# Substitutions in a minibinder against UDP-N-acetylbacillosamine N-acetyltransferase

A loop tyrosine, two positions from a phenylalanine, marks the binding site on the target, UDP-N-acetylbacillosamine N-acetyltransferase from Bacillota. Beside this aromatic loop lie hydrophobic strand residues and a helix bearing both charged and nonpolar side chains.

Target sequence: MKIAVFGAGGLAKEILDIVVNLKFENIVFIDNKFYGFIWDYPIVNEKETYFLAKENYKFVIGIGDTKIRKKIKEKFSDIEYINLIHPFAVLGYKQREEVERKKGNVIFAGVKISNSVKVGNFGIYYYNSTVGHDCIIEDFVTICPGANISGNVKVCEGAFIGANACVLQGDLANKKIIGRNSVVGAGAVVTKNVAENIMVKGIPAK

Starting sequence of the 70-residue binder: MSEEERRKEAIREAKEIFRRLERTGDPEEARRLLRELRRRYRGYSSRFFFQLRIIIRMIYHYIEELEEKR

Here is the predicted structure of the unmutated complex.
């Protein structure tokens, strides 16, 4: 299978570990500024995108910044985006089916997603993050390494959950809300809802 | 040499052409080396040559960018 990864930074390098483990043979990276190689794999310009699509490449967006990821999806809305799920990710009962109904998700090694979770498109679930039962994860969410999202949390579109952050549980009637395009700082402990478009940090997050 | 080993060698040669171009900034030399590389591996399967073609296209785009900044 052929895969093209938007991005040539750290996240793109880490995605290489997933694609090699899944035994993709034709791997390229796409960047709009840099030419070169990540190991033996070329970094090509964005102008090659539709050539690659015509050559039956599948695509993922390997860029952690949610706004940039959205812009790439908007610019290249008609190419085939796939999900990448590392073999060492643990998806709960029927959660693989839930993820596979979506597209553009990248799920790293050690990620654990409980059953009864709804996921969106174009999410990035970094190493060892956890998503508890009855969560709703919307489009373009980034969940950084080691982040722990407890049960009954809604992570709204474009939210960014920092490394080792902890989001305390909500309940079925009152899910804890991490607002649209909000940022939870690394190591934060979120005890209350987070409004859209703000950054919270610390213990407790504020 | 197996076809897979030849593929790895071709990719290594293409990387070296790119690295040399980065160091020298000499598009004419790079074009010559790319032509020699393509000739040397002509006739191999479409699958073998496909990854090499992507790298070669990338190097040509880099050459164009260098020449545009002149």
């Amino acid at each position: 299978m052929k895969i093209a990864v938007f991005g040539a930074g750290g996240l793109a390098k880490e995605i290489l570990d997933i694609v090699v483990n899944l035994k993709f043979e034709n791997i390229v990276f796409i960047d709009n500024k840099f030419y070169g190689f990540i190991w033996d794999y070329p970094i090509v310009n964005e102008k090659e995108t539709y050539f690659l699509a015509k050559e039956n490449y599948k695509f993922v967006i390997g860029i952690g910044d949610t706004k940039i990821r959205k812009k790439i999806k908007e610019k290249f809305s008609d190419i085939e985006y796939i999900n990448l799920i590392h073999p060492f990710a643990v998806l709960g009962y029927k959660q693989r089916e839930e993820v596979e109904r979506k597209k553009g998700n990248v799920i790293f090694a050690g990620v654990k997603i409980s059953n009864s979770v709804k996921v969106g498109n174009f999410g990035i679930y970094y190493y060892n993050s956890t998503v508890g039962h009855d969560c709703i994860i919307e489009d373009f969410v980034t969940i950084c390494p080691g982040a722990n999202i407890s049960g009954n949390v809604k992570v709204c579109e474009g939210a960014f959950i920092g490394a080792n952050a902890c989001v305390l549980q909500g309940d079925l009637a009152n899910k804890k809300i991490i607002g649209r395009n909000s940022v939870v700082g690394a190591g934060a402990v979120v005890t209350k809802n987070v409004a859209e478009n703000i950054m919270v940090k610390g213990i407790p997050a504020k | 040499m197996s076809e897979e080993e030849r593929r790895k060698e071709a990719i290594r040669e293409a990387k070296e052409i790119f690295r040399r171009l980065e160091r020298t900034g000499d598009p004419e030399e790079a074009r010559r080396l790319l032509r020699e590389l393509r000739r040397r591996y002509r006739g191999y399967s479409s699958r073998f040559f496909f990854q090499l073609r992507i790298i070669i296209r990338m190097i040509y785009h880099y050459i164009e960018e260098l020449e545009e900044k002149r």

All structures and binding changes are computed, not measured, and reflect a model's assessment of each predicted interface. The binder meets the target through helices 1 and 3. Each variant is built on and compared with the reference, the best design so far. Because substitutions come in groups, explanations for individual ones are inferences. Target residues are labelled as such, and all others belong to the binder.

## M58L, H61Q and E65D

With M58L, H61Q and E65D introduced, predicted affinity falls sharply. Leu58 lacks methionine's contacts with target Gly36 and Val44, and Gln61 loses target Lys47, although Asp65 adds a hydrogen bond to target Tyr35. Methionine's longer reach may matter here.

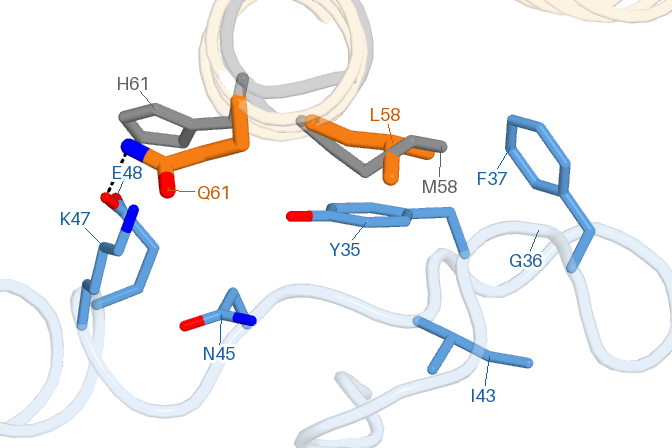
M58L and H61Q near target Tyr35, Phe37 and Glu48, with old side chains gray, new ones orange and target residues blue. Only one of the repeated predictions is pictured each time, with dashes for its possible hydrogen bonds; the text counts only contacts that most of the models share.

## F50I, Q51V and Y62L

Variant F50I/Q51V/Y62L is modelled as a weaker binder. Ile50 trades target Lys2 for target Asn26 and Phe51, and Val51 rests against target Asn26 and Pro42. Leu62 loses the contact its aromatic predecessor makes with target Tyr35, a possible cost.

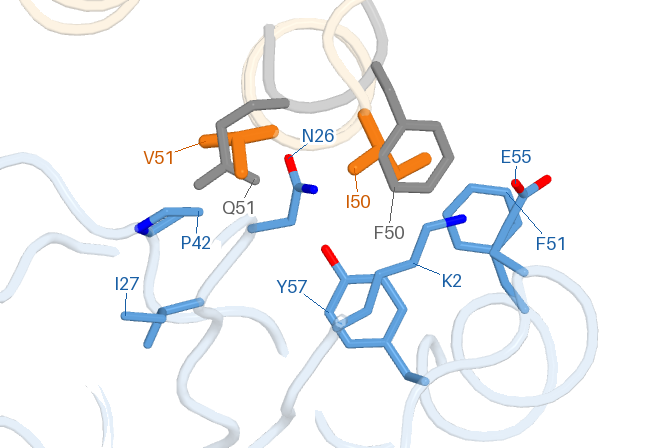
F50I and Q51V near target Lys2, Asn26 and Pro42.

## R19Q, R57Y and E65R

For the R19Q/R57Y/E65R variant, computed binding strength shrinks. Position 19 stays off the interface, and Arg65 gains a hydrogen bond to target Tyr35. The likelier liability is Tyr57, which forfeits arginine's salt bridge to target Glu48 and its packing against target Phe51.

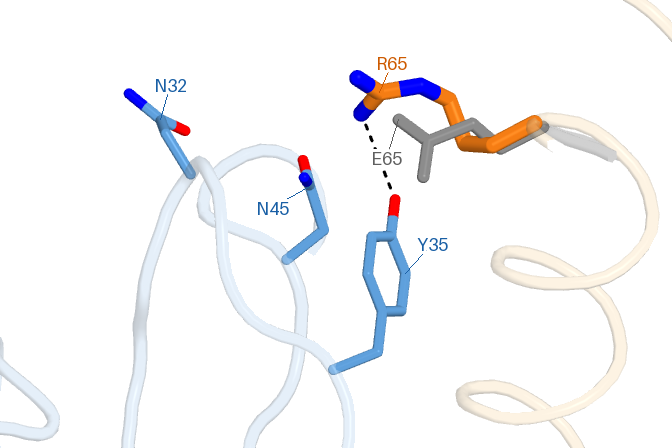
E65R near target Asn32, Tyr35 and Asn45.

## F18M, I55L and R57K

In predicted binding, F18M/I55L/R57K is a large step backward. Met18 loses target Gly36, while Leu55 and Lys57 keep their predecessors' partners. Elsewhere, polar links to target Trp39 and Glu25 disappear, suggesting that even conservative changes of shape can unsettle the fit.

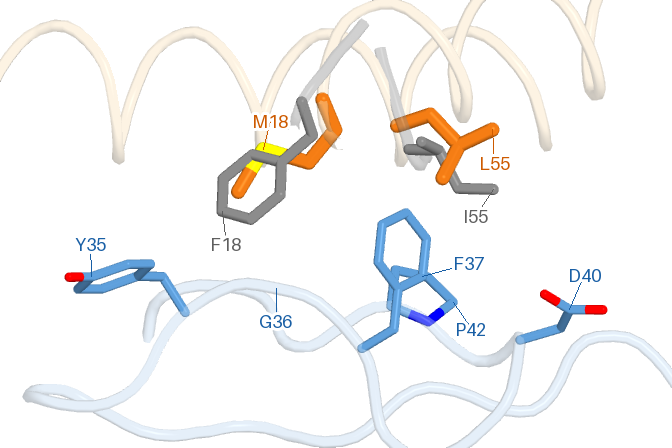
F18M and I55L near target Tyr35, Phe37 and Pro42.

## Q51N, I54Y and E65R

According to the prediction, Q51N, I54Y and E65R leave the binder about as good at holding the target. Tyr54 leaves target Phe51 for a broader patch including target Val28, Val44 and Leu52, and Asn51 hydrogen-bonds to the backbone of target Ile27. Arg65 only grazes target Tyr35, and Arg57 and Met58 lose some packing, perhaps offsetting the gains.

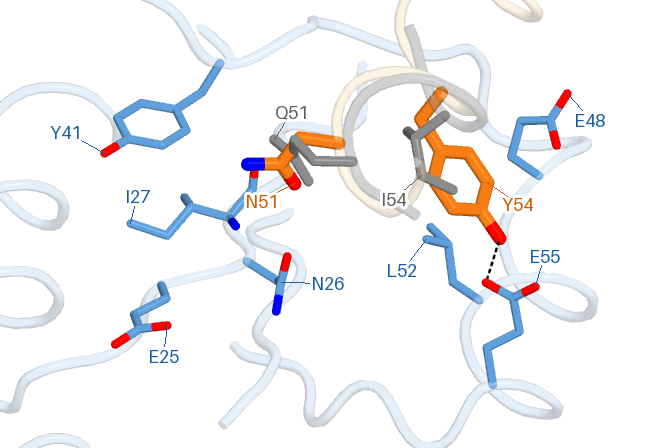
I54Y and Q51N near target Ile27, Leu52 and Glu55.

## R57F, H61Q and E64A

With R57F, H61Q and E64A, the target is expected to be held more weakly. Phe57 touches target Glu48 but cannot pair with its charge, and positions 61 and 64 no longer reach target Lys47. Neutral side chains at all three positions may poorly complement this charged patch.

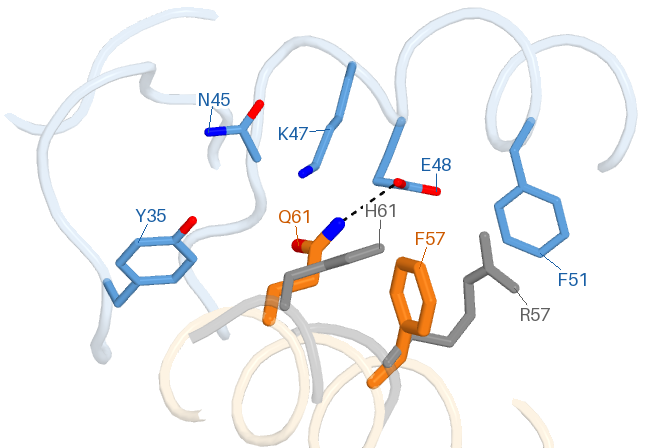
H61Q and R57F near target Lys47, Glu48 and Phe51.

## R19F, F50L and H61D

With R19F, F50L and H61D introduced, predicted affinity rises. Phe19 packs against target Phe37, where arginine makes no lasting contact, and Leu50 adds target Phe51 to that position's partners. Asp61 exchanges a hydrogen bond to target Glu48 for a salt bridge to target Lys47, though it stays near the glutamate's like charge. Added hydrophobic packing plausibly contributes. This variant becomes the reference.

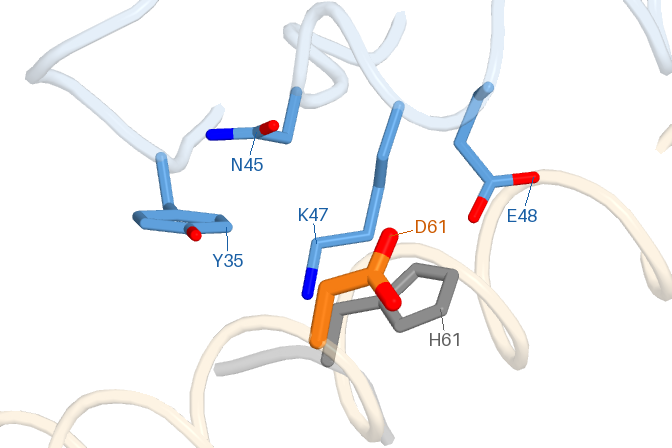
H61D near target Tyr35, Lys47 and Glu48.

## I55F, R57I and Y62F

Variant I55F/R57I/Y62F behaves as a poorer binder in the model. Phe55 extends to target Asp40 and Tyr41, and Phe62 keeps target Tyr35, but Ile57 cannot form the salt bridge to target Glu48. The extra bulk apparently does not compensate.

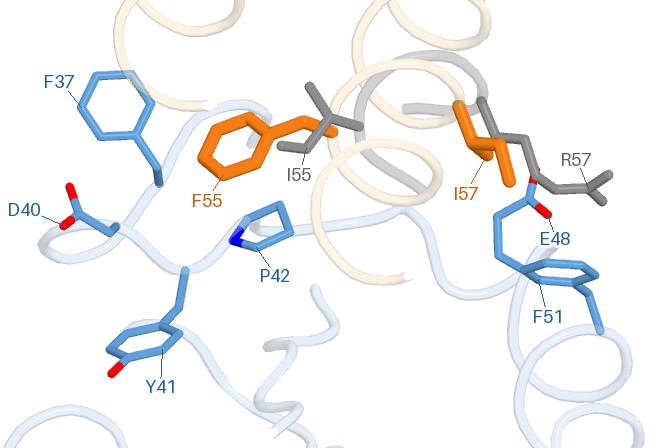
I55F and R57I near target Phe37, Pro42 and Glu48.

## F18T, D61K and Y62L

For the F18T/D61K/Y62L variant, modelled binding weakens. The small Thr18 keeps target Phe37 but loses target Tyr35 and Gly36, while Leu62 still meets that tyrosine. Charge reversal at position 61 removes the salt bridge to target Lys47 and may be unfavorable so near that lysine.

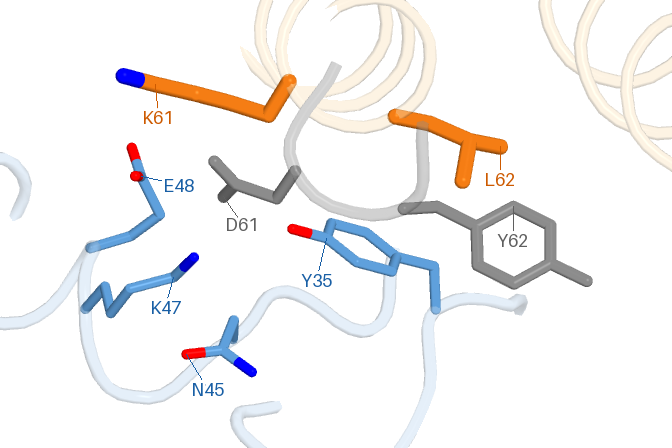
D61K and Y62L near target Tyr35, Lys47 and Glu48.

## L33R, R47K and D61F

In predicted binding, L33R/R47K/D61F is neither a gain nor a loss. Positions 33 and 47 lack stable target contacts before and after. Phe61 lies against target Tyr35, Lys47 and Glu48, and this packing may make up for the lost salt bridges from Asp61 and Glu64 to target Lys47.

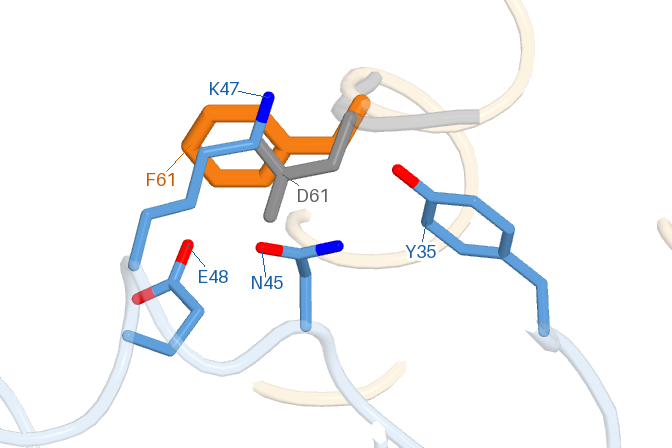
D61F near target Tyr35, Lys47 and Glu48.

## I11N, K15M and Q51Y

According to the prediction, I11N, K15M and Q51Y make little difference to binding. Position 11 remains out of steady contact, and Met15 keeps target Phe37 but drops the salt bridge to target Asp40. Tyr51 replaces a hydrogen bond to target Asn26 with one to the backbone of target Ile27 and adds packing, possibly balancing that loss.

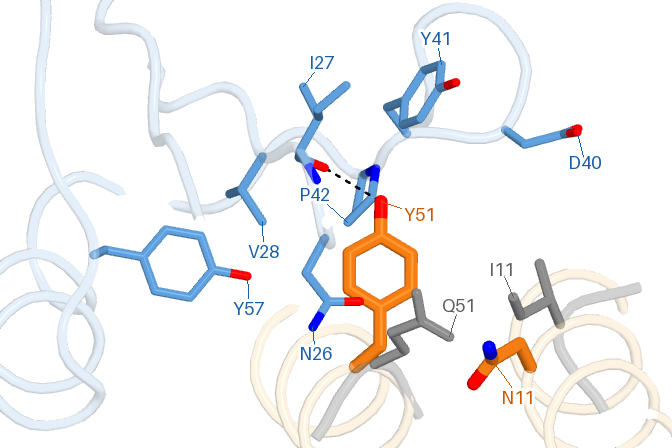
Q51Y and I11N near target Asn26, Ile27 and Asp40.

## E22K, R53V and D61F

Should E22K, R53V and D61F be adopted, the predicted hold on the target stays about as tight. Lys22 merely brushes target Tyr35, and Phe61 again replaces charge pairing with packing. Val53 gives up target Phe51 and Glu55, so Arg53 may be dispensable, although Arg47 gains a salt bridge to target Glu25.

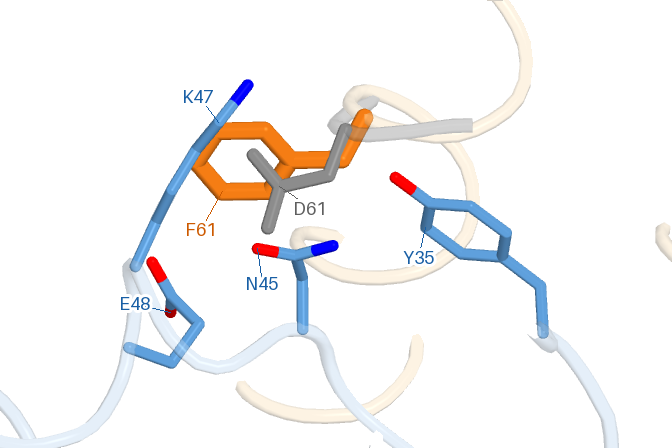
D61F beside target Tyr35, Asn45, Lys47 and Glu48.

## Q51T, R57W and D61R

With Q51T, R57W and D61R introduced, computed affinity falls. Thr51 preserves the hydrogen bond to target Asn26. The salt bridge to target Glu48 passes from position 57 to Arg61, whose positive charge sits close to target Lys47 and probably repels it.

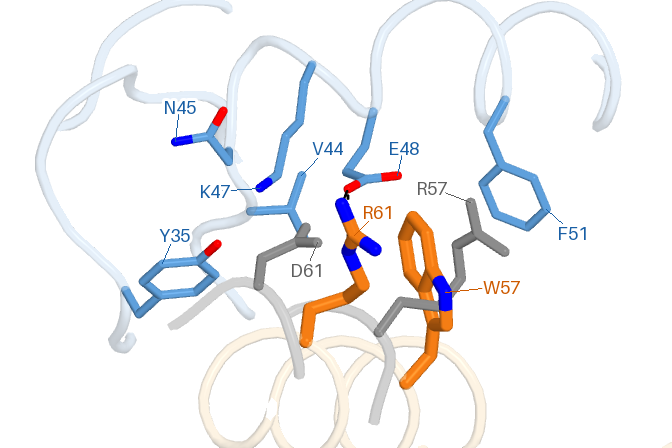
D61R and R57W near target Lys47, Glu48 and Phe51.

## K15R, F18L and R53L

Variant K15R/F18L/R53L is modelled as roughly equivalent to the reference. Arg15 swaps the salt bridge to target Asp40 for a hydrogen bond to the backbone of target Trp39. Leu18 only skims the target's aromatic loop, and Leu53 loses the pairing with target Glu55. The contacts do not explain why these losses are tolerated.

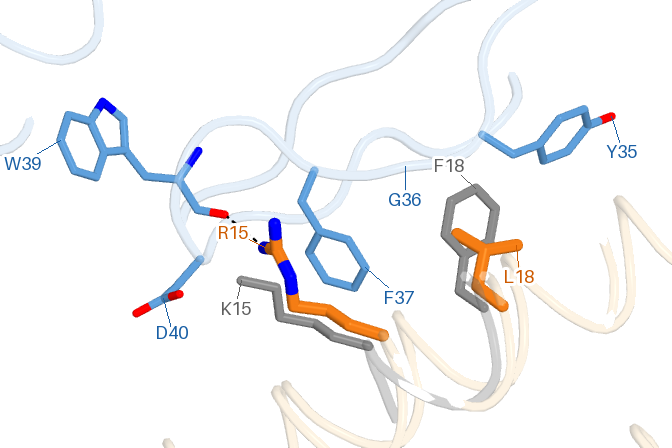
K15R and F18L near target Tyr35, Phe37 and Trp39.

## I11V, L50I and I54Q

For the I11V/L50I/I54Q variant, predicted binding strength declines. Val11 makes no stable contact, and Ile50 loses target Lys2 and Phe51. Gln54 hydrogen-bonds to target Tyr57 but leaves target Leu52 and brings an amide against target Val28 and Val44, where shedding water may be costly.

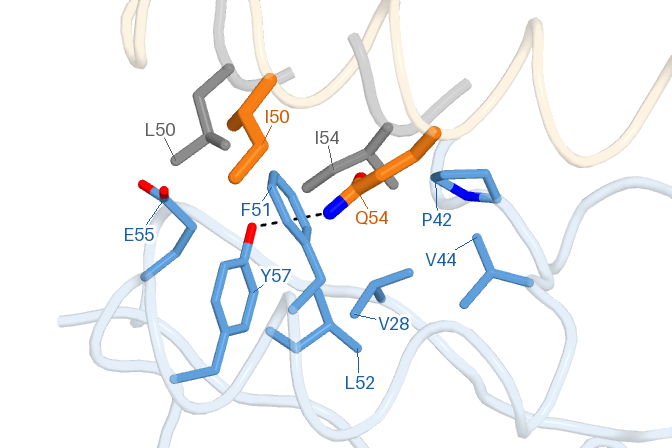
I54Q and L50I near target Val28, Val44 and Tyr57.

## R7A, I54V and E65D

In computed binding, R7A/I54V/E65D is an improvement and becomes the reference. Position 7 lies outside the interface, and the smaller Val54 keeps target Val28 while releasing target Leu52 and Tyr57. Asp65 gains a hydrogen bond to target Tyr35, and Gln51 gains one to the backbone of target Ile27. These bonds may help, though E65D also occurs in the much poorer M58L/H61Q/E65D variant.

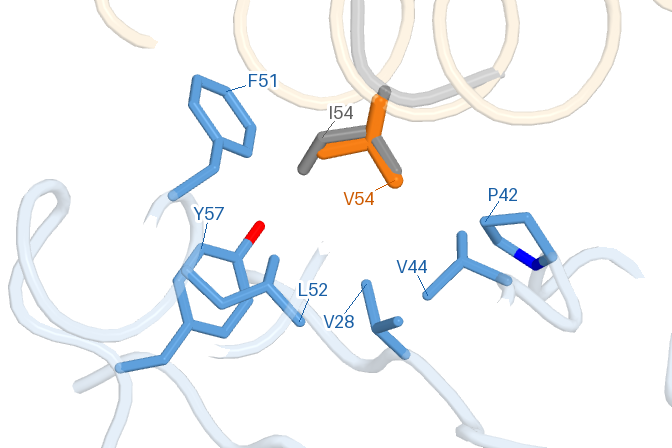
I54V near target Val28, Leu52 and Tyr57.

## K15L, R47Y and V54K

According to the prediction, K15L, R47Y and V54K make the binder far worse at holding the target. The model cannot place this variant reliably, so its contacts are unknown. Plausible causes are the removal of salt-bridge partners for target Asp40 and Glu25 and the arrival of a charge where valine meets target Val28.

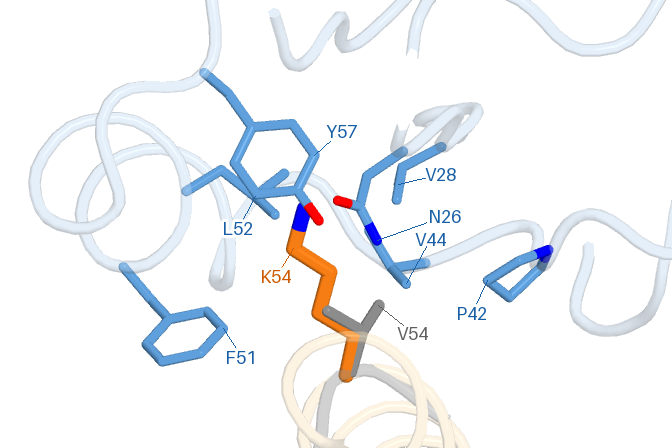
V54K, overlaid on the reference's pose, near target Val28, Val44 and Leu52.

## F19L, I55A and R57E

Should F19L, I55A and R57E be adopted, a weaker hold is expected. Leu19 loses target Phe37, while Ala55 still touches target Phe37 and Pro42. Glu57 faces target Glu48 with a like charge, probably turning attraction into repulsion.

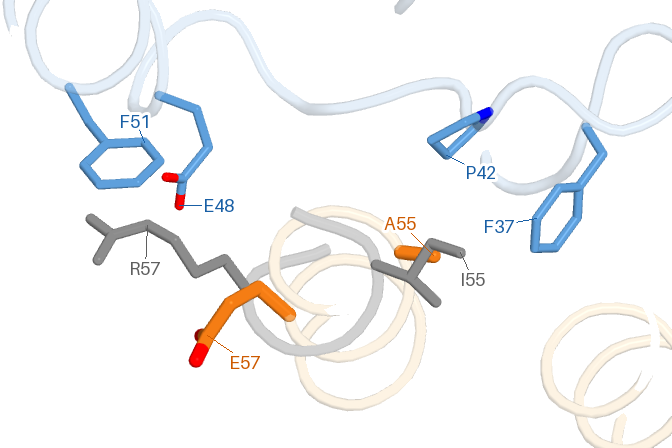
I55A and R57E near target Phe37, Pro42 and Glu48.

## The resulting design

The best design overall carries R7A, R19F, F50L, I54V, H61D and E65D. It is predicted to bind better than the starting design, and its interface is modelled with confidence.

Final sequence: MSEEERAKEAIREAKEIFFRLERTGDPEEARRLLRELRRRYRGYSSRFFLQLRVIIRMIYDYIEDLEEKR

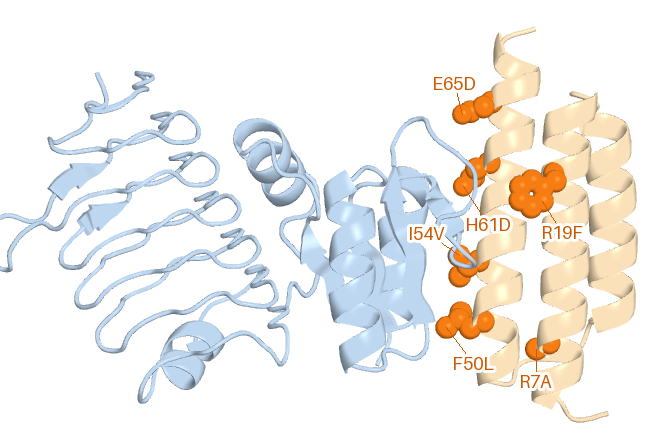
The final complex, with the target pale blue, the binder pale orange and side chains that differ from the start as orange spheres.

## What the target wants from a binder

The predictions favor a hydrophobic cover over target Tyr35 and Phe37, supplied by Phe18, Phe19, Ile55, Met58 and Tyr62 and edged by a hydrogen bond from Asp65. Every variant that replaces Ile55, Met58 or Tyr62 fares worse, although none isolates these positions. Leucine at 50 and valine at 54 suit the neighboring surface around target Tyr57 and Val28.

Along the target helix, the predictions favor Arg57, which pairs with target Glu48 and lies against target Phe51. All variants replacing it lose ground, even with lysine. Position 61 accepts aspartate or phenylalanine, while positions 15, 51 and 53 allow some variation.

The predictions argue against a positive charge at 61, a negative charge at 57, glutamine or lysine at 54, and isoleucine at 50. They also give no consistent reward for larger side chains that simply touch more of the target.